The target is a thioesterase domain-containing protein.

Target sequence: MIKTALDNFPRPPCAELLGWRLLDARPGEGWIKLAFDGKPEFCNPAGFIQGGMLSAMLDDTMGPAVLVMSEGRLYTTTISMTVNFLAPAKPGPIIGEAKVTQLGKTIAFVEAKLMAEDGTVLATASASERLLEAARVVGK

Starting binder: HDDDDEEPQGFLLPHEDGTIEVIRVKKSKKGVRAKVKESNAKEKIKVTFTYDKKTNILTATFTNEKGETSTAELPLRKN

Folding the sequences together gives this model.
Amino acid sequence: MIKTALDNFPRPPCAELLGWRLLDARPGEGWIKLAFDGKPEFCNPAGFIQGGMLSAMLDDTMGPAVLVMSEGRLYTTTISMTVNFLAPAKPGPIIGEAKVTQLGKTIAFVEAKLMAEDGTVLATASASERLLEAARVVGK
Amino acid sequence: HDDDDEEPQGFLLPHEDGTIEVIRVKKSKKGVRAKVKESNAKEKIKVTFTYDKKTNILTATFTNEKGETSTAELPLRKN
């Protein structure tokens, strides 16, 4: 069982929609691995998951990488994201992986990819994240 | 960077419906200011701030509708 700073936050509604779940993390490296549900409802008329939904999965992988690396101290909002769509994505589990490539004072840079279960790379992204140092609520 | 002499800091307040309220804090050479924003969450939360000048720590205390309290401590950055 992987324990991270994410355990101290309730799941946001977007994570529920995407079926977000943690598979692995290396906080000291700023690396995270997640799974998502590639739901049939996300598909275009050709039956492949829409690029916009893949972009949301990428964003929801990259932000948590910063949160985990900072042990919950840094909250992120995406400034920019560049996505490359490399292969069509069928409905089913989708694996996300992200690594913080640079953690600055007010901005972090993160890279990510999405894969099918067979390891096929579906999409890649790079992003810049605006940082807010924030105390989280503890002690209920 | 465009900030005068501050780095952005704040509090994260998760609500029962999964939304997160962000309370931004601004510290200047003259003092500390916390901007409390109205939440779109249904749950009503009261917020109280206490600043300890000796430690430079801003503490937020949150009280929910059931009277349960939670706290968060934010060590403010020195200029």

Every structure and every effect on binding described here comes from computation, not from experiment.

## Variant 1

Problem: The starting binder is our template, the best design so far. What does p.Ser70Tyr do to its sixth strand?

Solution: The variant ranks about the same, and the template stays. Neither design has a reliably predicted position on the target, so there are no contacts to compare.

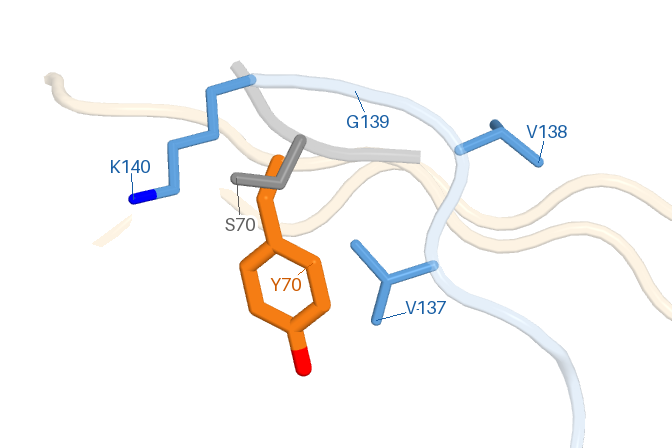
p.Ser70Tyr near target Val137 to Lys140, with the old side chain gray, the new one orange and target residues blue. In every panel, a dashed line is a polar contact in that particular model; some don't hold up in repeat predictions, and the text doesn't count them.

## Variant 2

Problem: What follows from p.Arg77Phe, which trades a loop charge for an aromatic ring?

Solution: It ranks lower and is dropped. Docking is uncertain with either residue, so contacts cannot tell us why.

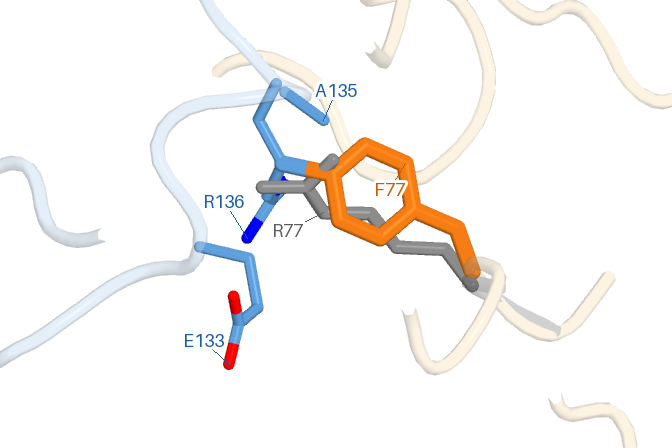
p.Arg77Phe near target Glu133, Ala135 and Arg136, with the old binder overlaid on the new pose.

## Variant 3

Problem: How do p.Pro8His in a loop, p.His15Asn in strand 1 and p.Phe62Leu in strand 5 fare together?

Solution: They are predicted to destabilize the complex and are discarded. Placement remains unresolved, and no single substitution can be blamed.

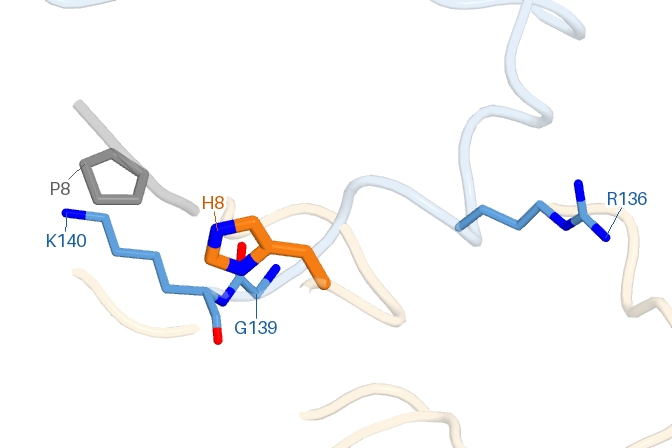
p.Pro8His near target Arg136, Gly139 and Lys140, with the old binder overlaid on the new pose.

## Variant 4

Problem: What about an acid in strand 6, p.Ser70Glu?

Solution: The variant ranks lower, so Ser70 stays. Again, no trustworthy interface is available to explain it.

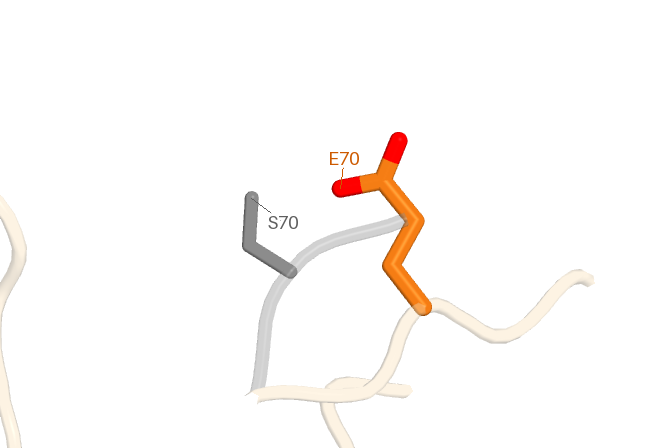
p.Ser70Glu, with the old binder overlaid on the new pose and no target residue close enough to draw.

## Variant 5

Problem: Suppose strand 1 takes p.Gly10Trp, p.Leu12Phe and p.His15Phe. What happens?

Solution: This variant ranks higher and becomes the template. A defined interface now emerges. Binder Trp10 lies against target Arg130 and Leu132, Phe12 against target Tyr75 and Leu132, and Phe15 against target Val137. Trp10 and Phe12 both form backbone hydrogen bonds with target Glu133, and Phe12 also with target Ala135. This suggests strand pairing reinforced by rings covering nonpolar surface, although the credit belongs to the set.

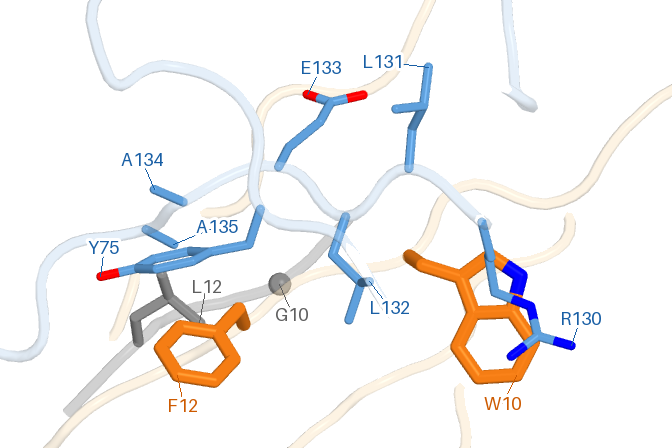
p.Leu12Phe and p.Gly10Trp beside target Tyr75 and Arg130 to Ala135.

## Variant 6

Problem: How does p.Pro14Ile, in the same strand, affect the complex?

Solution: It is predicted to stabilize the complex greatly and is carried forward. Proline only grazes target Ala135 and Val137, whereas isoleucine forms backbone hydrogen bonds with both and rests against target Phe9. Proline lacks an amide hydrogen, so replacing it probably lets the strand pairing extend. Elsewhere, binder Gln9 gains contact with target Glu133, while binder Ala72 loses target Val137.

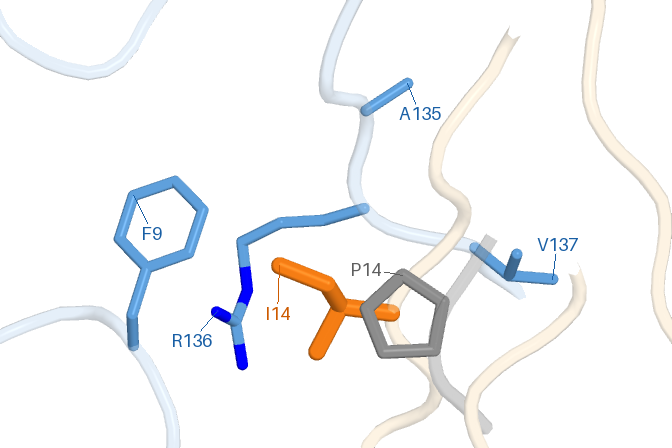
p.Pro14Ile with target Phe9, Ala135, Arg136 and Val137.

## Variant 7

Problem: Does reversing a strand 6 charge with p.Glu68Arg matter?

Solution: The ranking is essentially unchanged, and Glu68 stays. Neither residue keeps in touch with the target, which may explain the indifference.

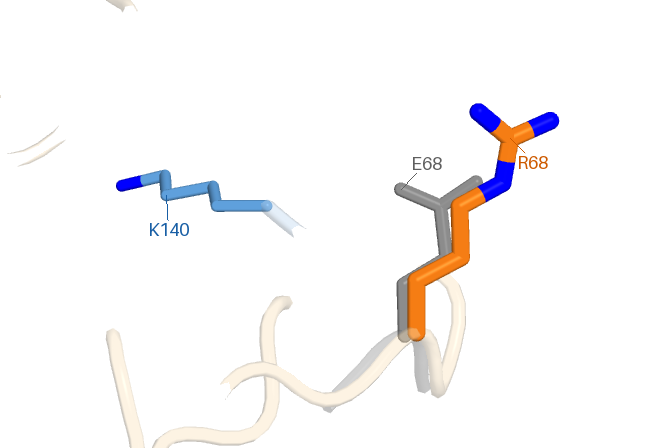
p.Glu68Arg near target Lys140.

## Variant 8

Problem: What does p.Arg77Phe do on the present template?

Solution: Here it ranks higher and is kept. Arginine lies against target Lys105, bringing positive charges together, while phenylalanine contacts target Lys105 and Thr106. It plausibly removes the repulsion and covers their hydrocarbon portions. Binder Phe62 and Ala72 also gain contact with target Val137, though binder Gln9 stops packing against target Glu133. The contrast with variant 2 suggests that the benefit requires an already docked binder.

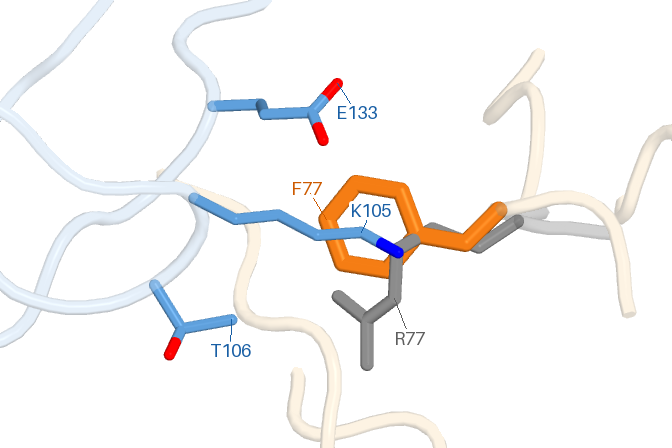
p.Arg77Phe with target Lys105, Thr106 and Glu133.

## Variant 9

Problem: Where does the combination of p.Trp10Gln, p.Ala72Phe and p.Phe77Asp rank?

Solution: Far lower, so the template stands. The binder no longer docks reliably. In the template, Trp10 covers target Arg130 and Leu132, Ala72 meets target Val137, and Phe77 meets target Lys105 and Thr106. Lost aromatic surface or crowding at position 72 could be responsible, but we cannot separate them.

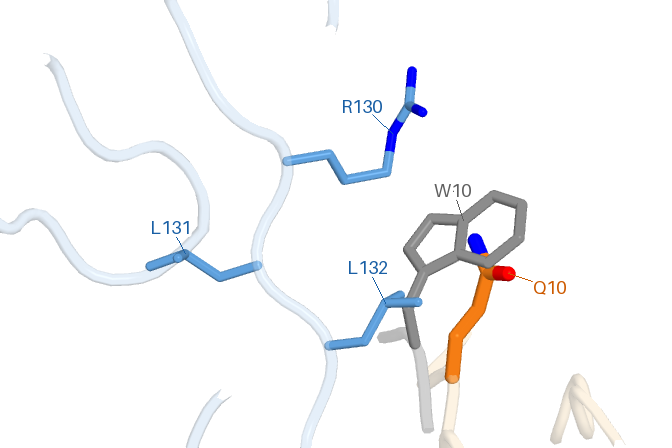
p.Trp10Gln with target Arg130, Leu131 and Leu132.

## Variant 10

Problem: What comes of moving a side-chain branch in strand 1 with p.Leu13Ile?

Solution: The designs rank about level, and Leu13 remains. Isoleucine only brushes target Ala135 and Val137, where leucine sits snugly. Binder Ala72 loses target Val137, but binder Ser70 gains target Val137 and Gly139, so the changes may cancel.

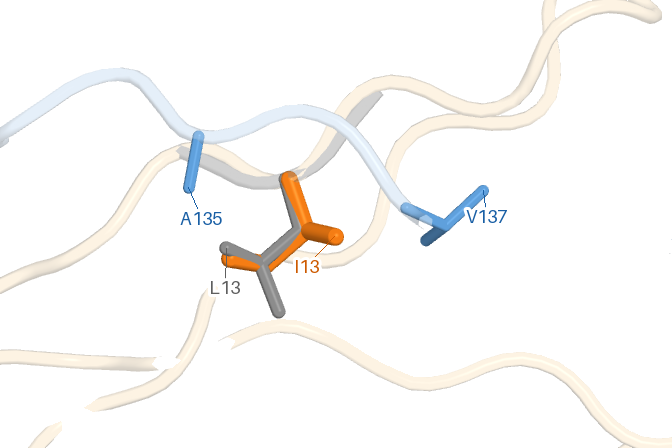
p.Leu13Ile beside target Ala135 and Val137.

## Variant 11

Problem: How does the loop substitution p.Phe77Lys fare?

Solution: It is predicted to destabilize the complex, and Phe77 is retained. The ring's contacts with target Lys105 and Thr106 shrink to a glancing touch on Thr106. Binder Ile14 also loses target Arg136, and binder Ala72 loses target Val137. Like arginine, lysine seems poorly suited to this positively charged neighborhood.

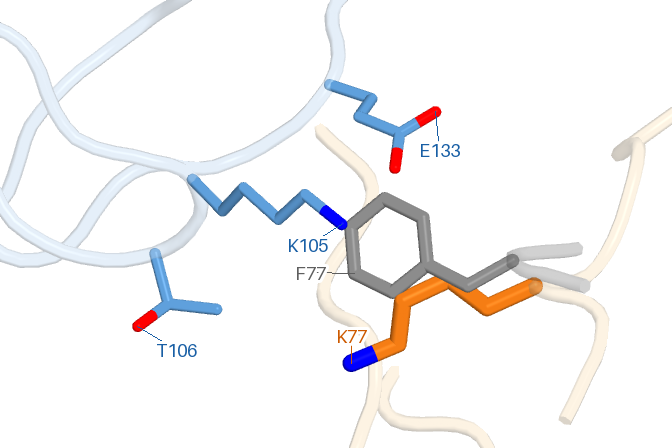
p.Phe77Lys with target Lys105, Thr106 and Glu133.

## Variant 12

Problem: What if p.Glu38Gln removes a charge from strand 3?

Solution: No appreciable change is predicted, and the template stays. Neither residue makes a lasting target contact.

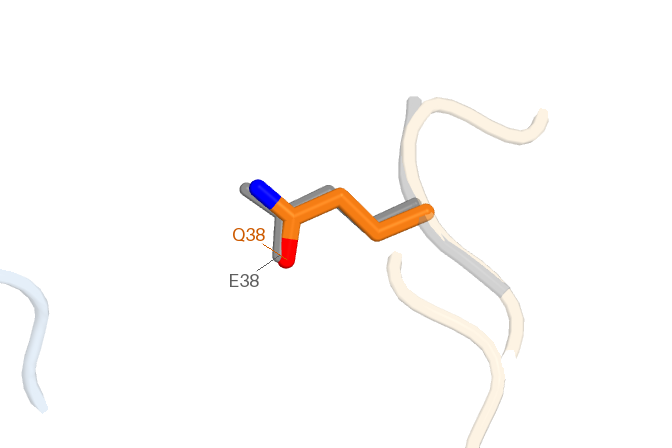
p.Glu38Gln, with no target residue near enough to show.

## Variant 13

Problem: What should we expect from p.Phe11Tyr and p.Phe12Trp in strand 1, with p.Glu16Ile in the following loop?

Solution: A large destabilization is predicted, and the set is rejected. No dependable placement survives. In the template, Phe11 rests on target Glu133, Phe12 fits against target Phe9, Tyr75 and Leu132, and Glu16 skims target Val137. Tryptophan may be too large at position 12, disturbing its backbone bonds to target Glu133 and Ala135, but it is not tested alone.

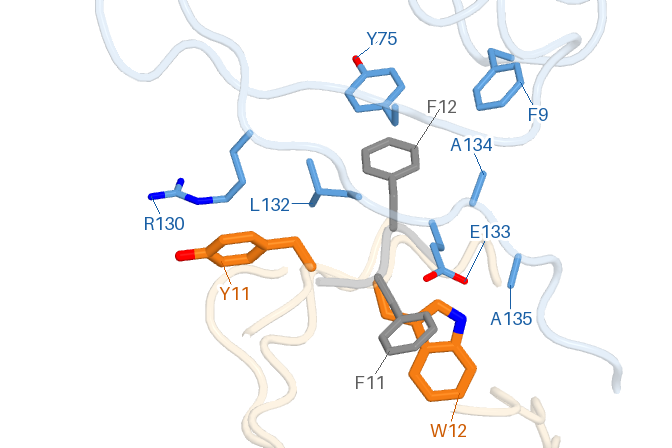
p.Phe12Trp and p.Phe11Tyr overlaid on the template's pose, near target Phe9, Tyr75, Leu132 and Glu133.

## Variant 14

Problem: What is the joint effect of p.Gln9Ser, p.Leu13Ile and p.Ala72Ser?

Solution: The variant ranks far lower and is set aside. Its docking is uncertain. The template's Gln9 hydrogen-bonds to target Glu133, Leu13 contacts target Ala135 and Val137, and Ala72 also meets that valine. Since p.Leu13Ile alone is neutral, suspicion falls on one or both serines, or on the combination.

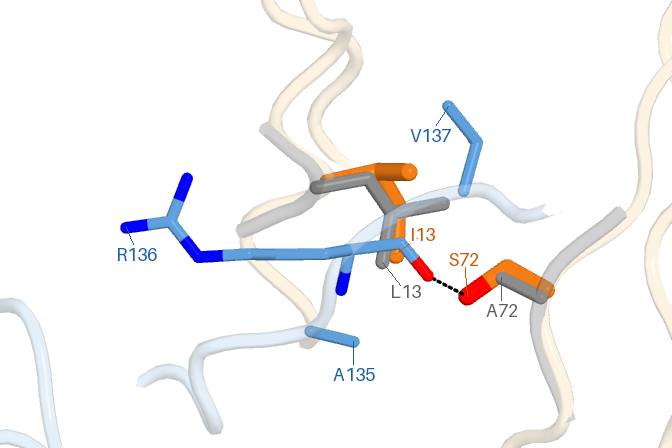
p.Ala72Ser and p.Leu13Ile with target Ala135, Arg136 and Val137.

## Variant 15

Problem: How does the complex respond to p.Phe11His, p.Phe15Val and p.Phe62Asn?

Solution: They are predicted to destabilize it severely, and none is kept. The binder has no clear placement, whereas the template sets Phe11 against target Glu133, and Phe15 and Phe62 against target Val137. Smaller or more polar side chains probably cover this strand less well, though their individual effects are unknown.

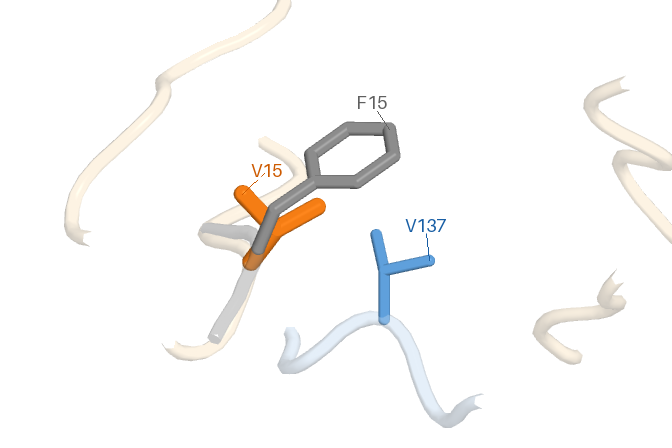
p.Phe15Val overlaid on the template's pose, beside target Val137.

## Variant 16

Problem: What does p.Glu7Val do in the loop before strand 1?

Solution: The ranking holds about steady, so Glu7 stays. A hydrogen bond to target Thr106 gives way to nonpolar contact with the same residue. Threonine offers both a hydroxyl and a methyl, so this may be an even trade.

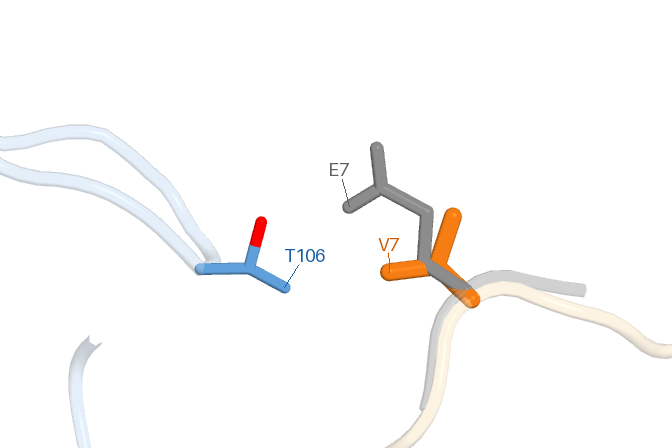
p.Glu7Val beside target Thr106.

## What the predictions favor

The best design is variant 8, which ranks far higher than the start and has a confidently predicted interface. It carries p.Gly10Trp, p.Leu12Phe, p.Pro14Ile, p.His15Phe and p.Arg77Phe.

Final binder: HDDDDEEPQWFFLIFEDGTIEVIRVKKSKKGVRAKVKESNAKEKIKVTFTYDKKTNILTATFTNEKGETSTAELPLFKN

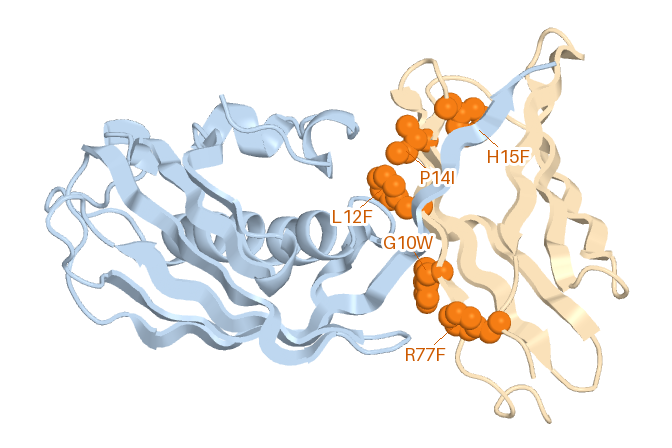
The final complex, with the target pale blue, the binder pale orange and side chains that differ from the start as orange spheres.

Above all, the predictions favor backbone pairing with the target's terminal strand. Binder positions 10, 12 and 14 bond to target Glu133, Ala135 and Val137, while binder Thr71 and Thr69 bond to target Val138 and Lys140.

Around this pairing, they favor hydrophobic side chains. Binder Trp10 and Phe12 cover target Leu132, binder Phe11 lies on target Glu133, and binder Ile14 reaches target Phe9. Binder Leu13, Phe15, Phe62 and Ala72 gather around target Val137. Once the binder is docked, phenylalanine at position 77 suits target Lys105 and Thr106. Binder positions 7, 13, 38 and 68 tolerate the single substitutions tried.

The clearest things to avoid in the binder are proline at 14 and a positive charge at 77 beside target Lys105. On the evidence of combined substitutions only, the predictions also disfavor enlarging Phe12, replacing Ala72, and making the interface aromatics smaller or more polar.